# Designing a nanobody against a MerR family regulator

The target is a bacterial MerR family transcriptional regulator, possibly a single domain of it.

Target sequence: MAKGQSDRLFCQFPKRPDTTPLYTIGVVSRMLNIHPQTLRMYERLGLVKPARTEGNTRLYSEADVERIRRIQFLTKELGVNLAGVEVIFDLLEKIEQMQRQMREEMERRTKEMEEEIRRLRRLLGKVVRG

Starting nanobody, numbered sequentially rather than by an antibody scheme: QVQLVESGGGSVQAGGSLRLSCAASGYTFSSLVMAWFRQAPGKGDERVAVIIPLIGFINYADSVKGRFTISQDNAKNTVYLQMNSLKPEDTALYYCASADIRLLTPDAWNWGQGTQVTVSS

Predicted complex (target, then binder):
Amino acid sequence: MAKGQSDRLFCQFPKRPDTTPLYTIGVVSRMLNIHPQTLRMYERLGLVKPARTEGNTRLYSEADVERIRRIQFLTKELGVNLAGVEVIFDLLEKIEQMQRQMREEMERRTKEMEEEIRRLRRLLGKVVRG
Amino acid sequence: QVQLVESGGGSVQAGGSLRLSCAASGYTFSSLVMAWFRQAPGKGDERVAVIIPLIGFINYADSVKGRFTISQDNAKNTVYLQMNSLKPEDTALYYCASADIRLLTPDAWNWGQGTQVTVSS
């Protein structure tokens, strides 16, 4: 078990997931040491949704690979069953949506305050001069 | 950059009880996983208990089921491990650990310093 907190060179926000379809199921199976039937099961359960070619061949993105790593960690390391994984993913998406909505609301309120300050400054300038 | 501080370790007779605490500070999110691990002398780490507060998920190692209980105090960002019916085999250095579900990788655990539990016959 690795111990330690990482003081990495770049403390940064999470990377955007790359959704470009890149990998066949055989490649992902080798990359992650996961049986292809397990990957198909994840898709059947809606936990991973790889892209499909015209010939109906699965293509996984880097974002899909990261999601599969999370499934493996939750199930193998923590003992979460697959229904629980789905709930966790759903809640995390809702939290992200809420965070985006809060940022947008704060930006809108800031813009409204700036506009009101400009309006009040214009009114103050008319009173002082006039 | 969660910092974890364990407390509550000590010495106790077999059959006794202890309660460990793990206070988390720093940037904590509702997406944290909290766990207790232990390391007995000459042995590898064993995950004793895990809690995912977001969904109320709790899981225990078979060796402690029915004797240990993990719980949380959301207001204080503190996780507890109630250890009952202690056995000499429970003697170990106990570590609190946390991970962020959004960033889960094998190396995602953030570790406390550990607290010693010693159970005498």
């Amino acid at each position: 078990m690795a111990k330690g907190q990482s003081d990495r060179l770049f403390c940064q926000f999470p990377k955007r997931p790359d959704t470009t379809p890149l990998y066949t199921i055989g490649v992902v199976s080798r990359m992650l040491n996961i049986h292809p039937q397990t990957l198909r099961m994840y898709e059947r359960l809606g936990l991973v949704k790889p892209a499909r070619t015209e010939g109906n061949t699965r293509l996984y993105s880097e974002a899909d690979v990261e999601r599969i790593r999370r499934i493996q960690f939750l199930t193998k390391e923590l003992g979460v069953n697959l229904a629980g994984v789905e709930v966790i993913f759903d809640l995390l998406e809702k939290i992200e949506q809420m965070q985006r909505q809060m940022r947008e609301e704060m930006e809108r309120r800031t813009k409204e305050m700036e506009e009101e300050i400009r309006r009040l400054r214009r009114l103050l300038g008319k009173v002082v001069r006039g | 950059q969660v910092q974890l501080v364990e407390s509550g370790g000590g010495s106790v007779q077999a059959g006794g009880s202890l309660r460990l605490s793990c206070a988390a500070s720093g940037y904590t999110f509702s997406s944290l996983v909290m766990a207790w691990f232990r390391q007995a002398p000459g042995k590898g780490d064993e995950r004793v208990a895990v809690i995912i507060p977001l969904i109320g998920f709790i899981n225990y190692a078979d060796s402690v089921k029915g004797r240990f209980t993990i719980s949380q105090d959301n207001a204080k960002n503190t996780v507890y491990l109630q250890m009952n019916s202690l056995k000499p085999e429970d003697t170990a250095l106990y570590y609190c650990a946390s991970a962020d579900i959004r960033l889960l990788t094998p190396d995602a655990w953030n570790w406390g310093q550990g607290t010693q539990v010693t159970v005498s016959s």

All structures and binding outcomes here are computer predictions, not measurements.

## The CDR3 loop

What happens when the binder takes the swaps I101F and L104F? Its I101 rests against target L92, while L104 only grazes target R70.

This variant is predicted to bind worse, so the starting design stays. F101 still meets L92 and F104 lies against R70, but the pose shifts and binder R102 loses its packing on L92. The rings may be too bulky together, though the round cannot assign blame to either.

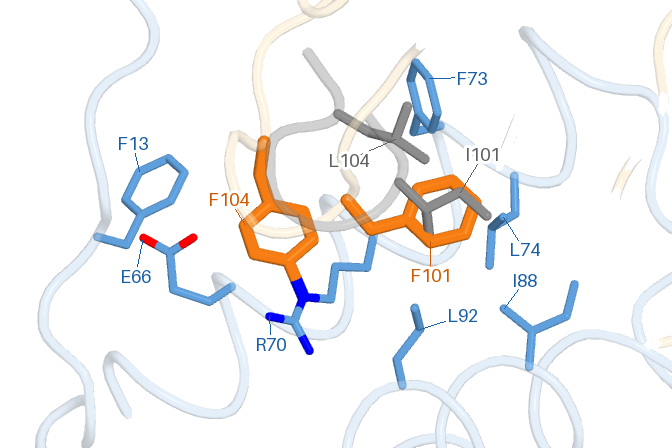
I101F and L104F near target R70 and L92, with old side chains in gray, new ones in orange and target residues in blue. In every panel, a dashed line is a polar contact in that particular model; the description keeps to bonds found in a majority of the models.

How does the binder fare with A99V and A108V? Neither alanine has a lasting contact with the target.

Predicted binding is better, and both swaps carry forward. V99 now packs against target F73, while V108 stays out of contact. As the pose adjusts, binder L54 gains target I88 and binder W109 leaves target L78. Valine plausibly fills a hydrophobic gap beside F73, but V108 could also contribute by shaping the loop.

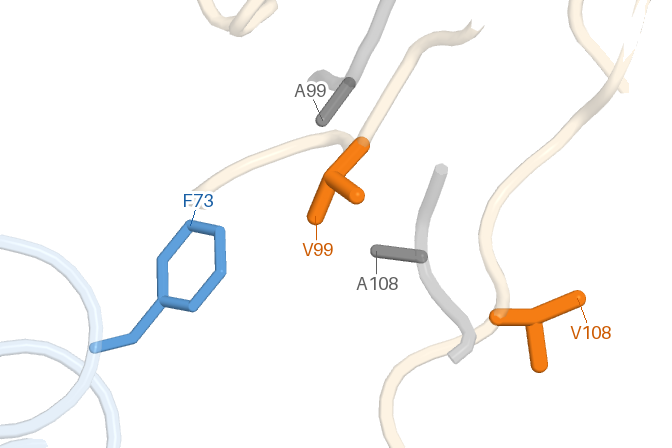
A99V and A108V, shown with target F73.

What follows from R102E and L104M? In the best design so far, binder R102 hydrogen-bonds through its backbone to target R70 and leans on L92, while binder L104 sits against target P17 and E66.

Predicted binding is about the same, and neither swap is kept. E102 retains L92 but not the hydrogen bond, M104 retains only E66, and a shift in pose returns binder W109 to target L78. The tolerated charge reversal suggests that a positive charge at 102 is not essential.

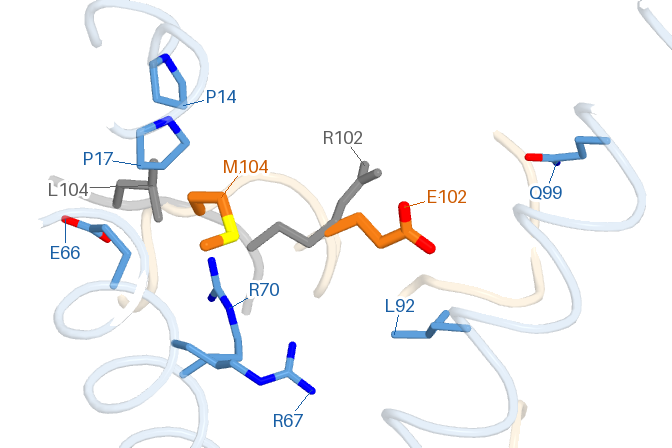
R102E and L104M, with target P17, E66, R70 and L92.

What do L104Q and D107R do? Binder L104 contacts target P17 and E66, and binder D107 just brushes target F73.

The pair leaves predicted binding roughly level and is set aside. Q104 keeps E66, R107 lands near the similarly charged target R69, and binder W109 loses F73. These changes look unfavorable, so the contacts do not explain the even result.

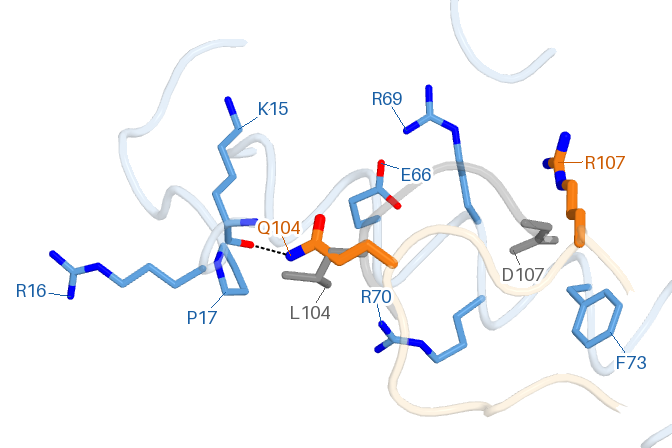
L104Q and D107R, with target P17, E66, R69 and F73.

## The hydrophobic face and its edges

What comes of I52M and I101V? The binder's I52, in CDR2, packs against target L78 and I88. Its I101 touches target L74 and L92 and makes a backbone hydrogen bond to R70.

The variant is predicted to bind far worse and is dropped. M52 keeps only I88, and V101 only L92. The pose moves, and although binder R47 gains packing on target E77, binder L54 loses I88 and L92, and binder F57 loses G79. One or both isoleucines probably provide a close fit that flexible methionine or shorter valine cannot match.

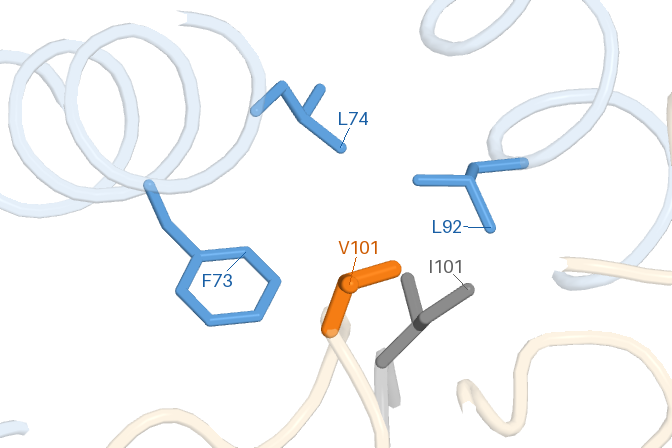
I101V with target F73, L74 and L92, the old binder laid onto the new pose.

How do R102K and L104F play out? Binder R102 contacts target R70 and L92, and binder L104 contacts target P17 and E66.

There is little change in predicted binding, so the best design so far stands. K102 trades its predecessor's contacts for a hydrogen bond to target Q99, and F104 lies against E66 and R70. Both sites seem able to exchange partners, and this tolerance of F104 hints that I101F was the costlier swap in the first round.

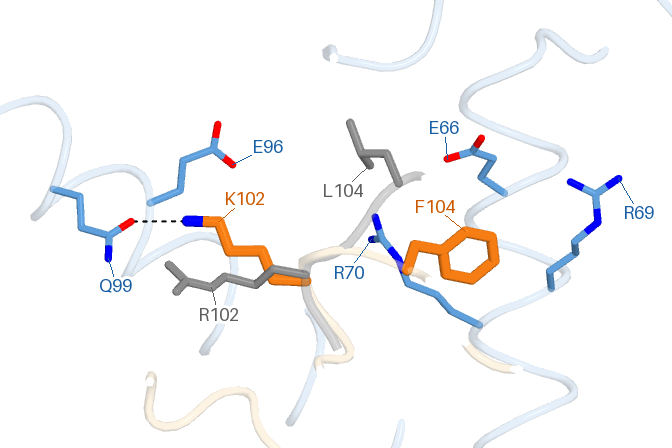
R102K and L104F with target E66, R70 and Q99, the old binder laid onto the new pose.

What is the effect of S30T and I55V? Binder S30, in CDR1, skims target L92 and I95, while binder I55, in CDR2, rests on target I88.

Binding is predicted to be much as before, and the swaps are not retained. T30 remains at the fringe and V55 still reaches I88, so these modest changes in size apparently preserve what matters.

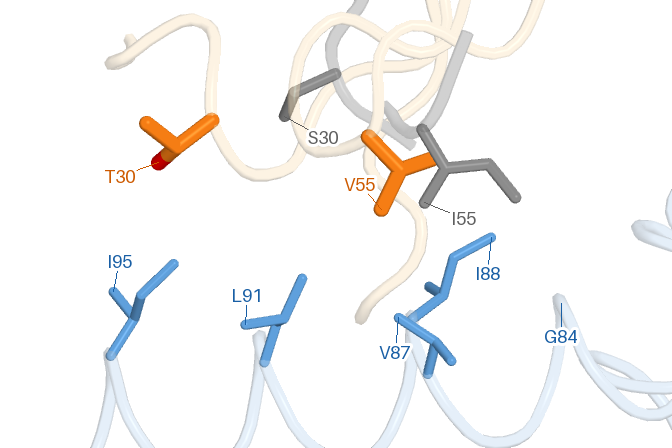
S30T and I55V, with target I88, L91 and I95.

Where do V33I and L104M lead? Binder V33, in CDR1, touches target L78, and binder L104 touches target P17 and E66.

The prediction hardly moves, and neither swap goes forward. I33 keeps L78, M104 keeps E66, and binder D107 settles against target F73. There seems to be room for another methyl group at 33, with no evident reward.

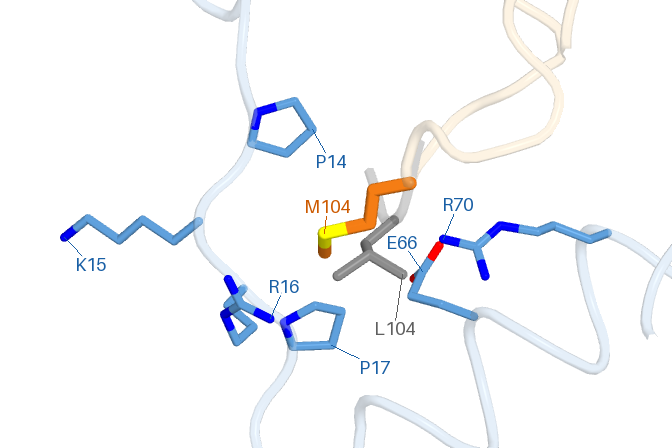
L104M, with target P17, E66 and R70.

## Around target F73 and L78

What happens with V99P and L104F? Binder V99 packs against target F73, and binder L104 against target P17 and E66.

Predicted binding is far worse, and the pair is discarded. No reliable bound arrangement emerges, so there are no new contacts to read. Since F104 was tolerated alongside K102, proline is the likelier cause: it restricts the backbone and lacks an amide hydrogen, which could distort the base of CDR3.

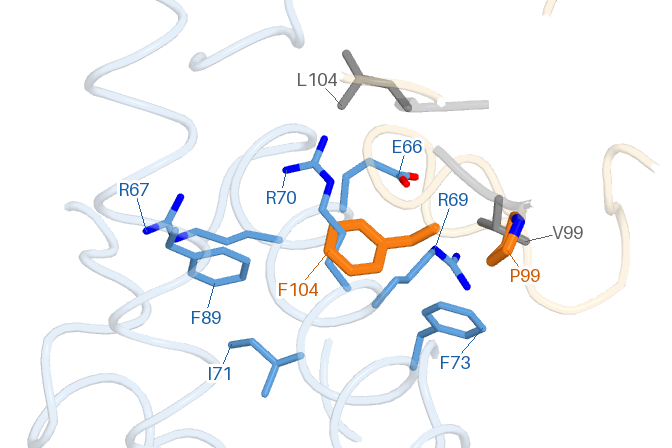
V99P and L104F with target E66, R70 and F73, the variant laid onto the earlier design's pose.

How does the design respond to G26K and V99F? Binder G26 has no steady target partner, while binder V99 contacts target F73.

It is predicted to bind worse, so both swaps are left behind. K26 finds no partner and F99 still meets F73, but the pose changes. Binder I55 gains target V87, while binder I52 loses target L78 and binder I101 loses its hydrogen bond to target R70. The ring may overfill a space that suits valine, although losing glycine's flexibility could also matter.

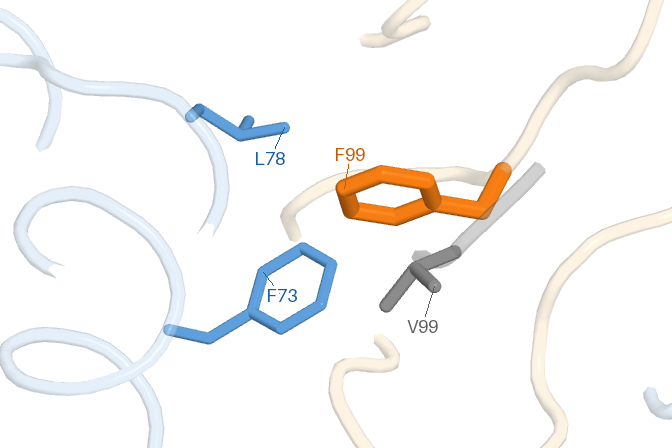
V99F, with target F73 and L78.

What results from F57I and D107N? Binder F57, in CDR2, spreads across target L78, G79 and V80, and binder D107 lightly touches target F73.

The variant is predicted to bind far worse and is not kept. I57 reaches only V80, while N107 packs against F73. In the shifted pose, binder V108 meets target C11, but binder I52 and L54 both leave target I88, and binder I101 loses its bond to R70. The broad ring probably steadies CDR2 against the target's loop, though a cost from N107 cannot be excluded.

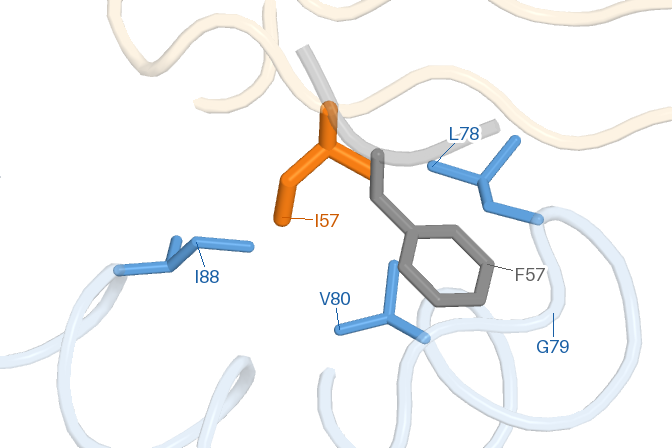
F57I, with target L78, G79, V80 and I88.

## CDR1, CDR2 and the outer part of CDR3

What about S30G and I55V? Binder S30 only grazes target L92 and I95, and binder I55 packs against target I88.

Predicted binding stays about level, and the best design so far is unchanged. G30 stays marginal and V55 keeps I88, although binder I52 and L54 lose that residue. The contacts do not show why those losses cost so little.

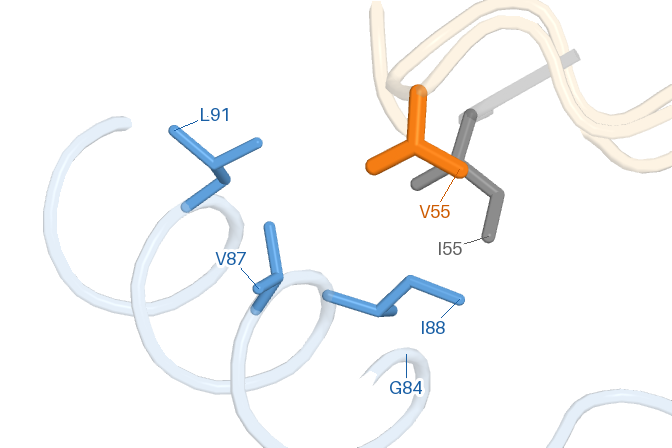
I55V, with target G84, V87, I88 and L91.

What do Y27D and L104I bring? Binder Y27, in CDR1, makes no lasting target contact, while binder L104 sits against target P17 and E66.

This design is predicted to bind better and becomes the best design so far, with both swaps. D27 also has no steady partner, and I104 keeps only E66, so the contacts do not explain the gain. Isoleucine's branching near the backbone might steady CDR3, or aspartate might alter CDR1, but neither swap is tested alone.

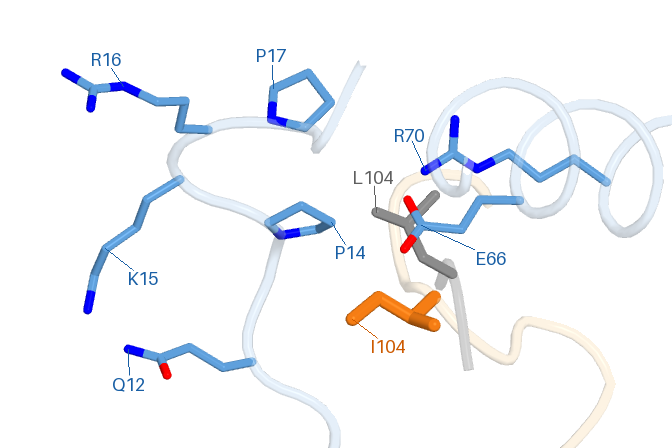
L104I, with target P17, E66 and R70.

How do L54K and I104M turn out? Binder L54, in CDR2, nestles among target I88, L91 and L92, and binder I104 contacts target E66.

The variant is predicted to bind far worse, and neither swap survives. K54 instead touches target I95 and forms a salt bridge with E96, while M104 merely brushes R69 and R70. Binder R47 and V50 gain packing on target L78, but binder F57 loses L78 and G79, and binder I101 loses L74. A salt bridge is probably poor compensation for leucine's hydrophobic packing, though M104 may share the cost.

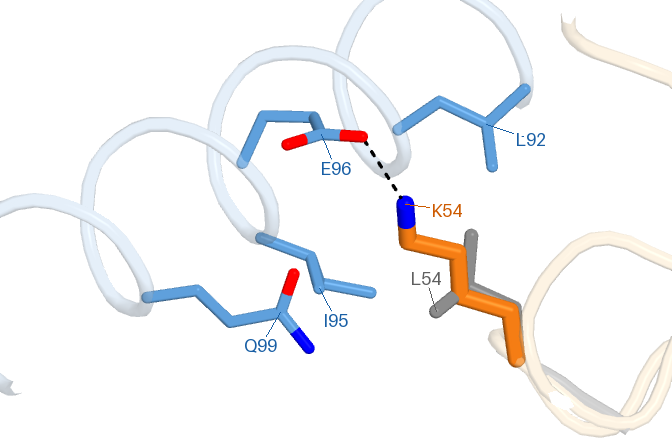
L54K with target L92, I95 and E96, the old binder laid onto the new pose.

What changes with I104M and T105D? Binder I104 rests on target E66, and binder T105 has no steady partner.

Predicted binding is worse, so the pair is dropped. D105 forms salt bridges with target R8 and R69, but M104 only skims K15, E66, R69 and R70. Binder I101 again loses target L74, which points tentatively to the shared I104M. Methionine did about as well as leucine in earlier pairings, so it may simply give up an advantage of isoleucine.

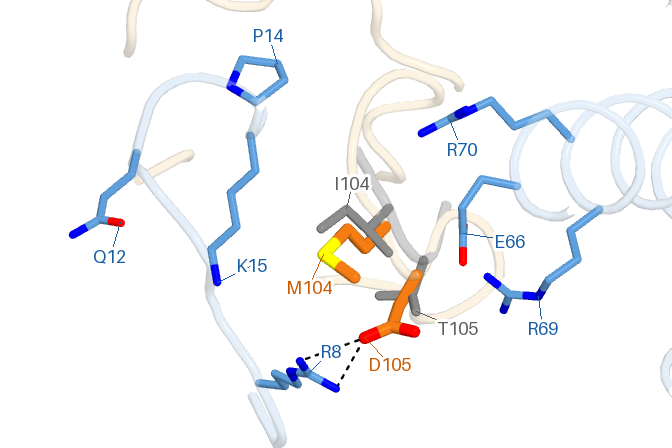
I104M and T105D, with target R8, K15, E66, R69 and R70.

What comes of R102K and T105K? Binder R102 hydrogen-bonds through its backbone to target R70, while binder T105 lacks a lasting contact.

The prediction is essentially unchanged, and the swaps are not adopted. K102 packs against target L92 in place of the hydrogen bond, and K105 finds no partner. Neither position seems to depend strongly on its original side chain.

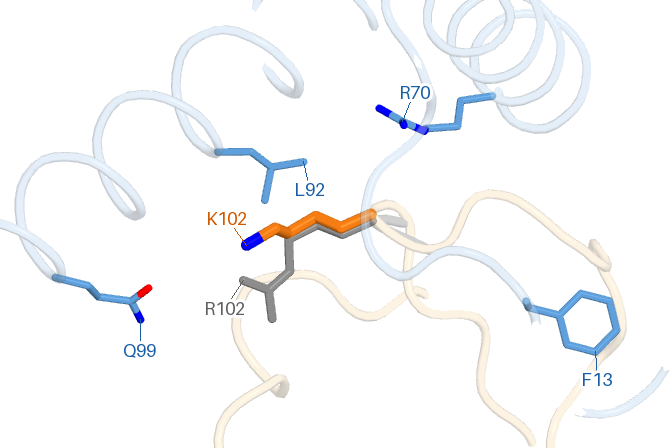
R102K, with target R70, L92 and Q99.

## What this target wants from a binder

The best design overall carries Y27D, A99V, L104I and A108V. It is predicted to bind far better than the starting nanobody, with moderate confidence in the modelled interface.

Final sequence: QVQLVESGGGSVQAGGSLRLSCAASGDTFSSLVMAWFRQAPGKGDERVAVIIPLIGFINYADSVKGRFTISQDNAKNTVYLQMNSLKPEDTALYYCASVDIRLITPDVWNWGQGTQVTVSS

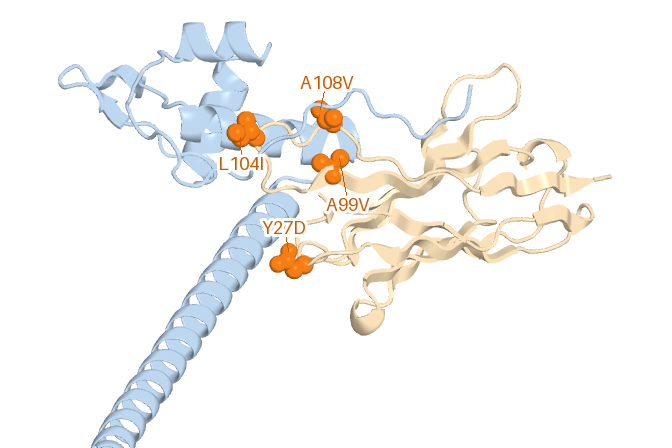
The final complex, with the target in pale blue, the binder in pale orange and side chains that differ from the start as orange spheres.

The predictions favor well-fitted hydrophobic side chains over target F73, L74, L78, I88, L91 and L92. Because swaps came in pairs, each preference is an inference. In CDR2, the binder does best with isoleucine at 52 against L78 and I88, leucine at 54 among I88, L91 and L92, and an aromatic ring at 57 across L78 to V80. In CDR3, the favored choices are compact, branched side chains: valine at 99 against F73, isoleucine at 101 against L74, I88 and L92, and isoleucine at 104 beside E66.

Binder P106, D107 and W109 also cover target F73. Hydrogen bonds run from binder R47 and N59 to the backbone of target E77 and L78, and from the backbone of binder I101 and R102 to target R70. Binder positions 30, 33, 55 and 102 appear tolerant of the swaps tried.

The predictions argue against proline at binder position 99, bulky rings at 99 or 101, shrinking 57 or 101, methionine at 52, and lysine at 54. Neither variant that adds salt bridges makes up for its lost packing, so the predictions favor preserving the hydrophobic fit first.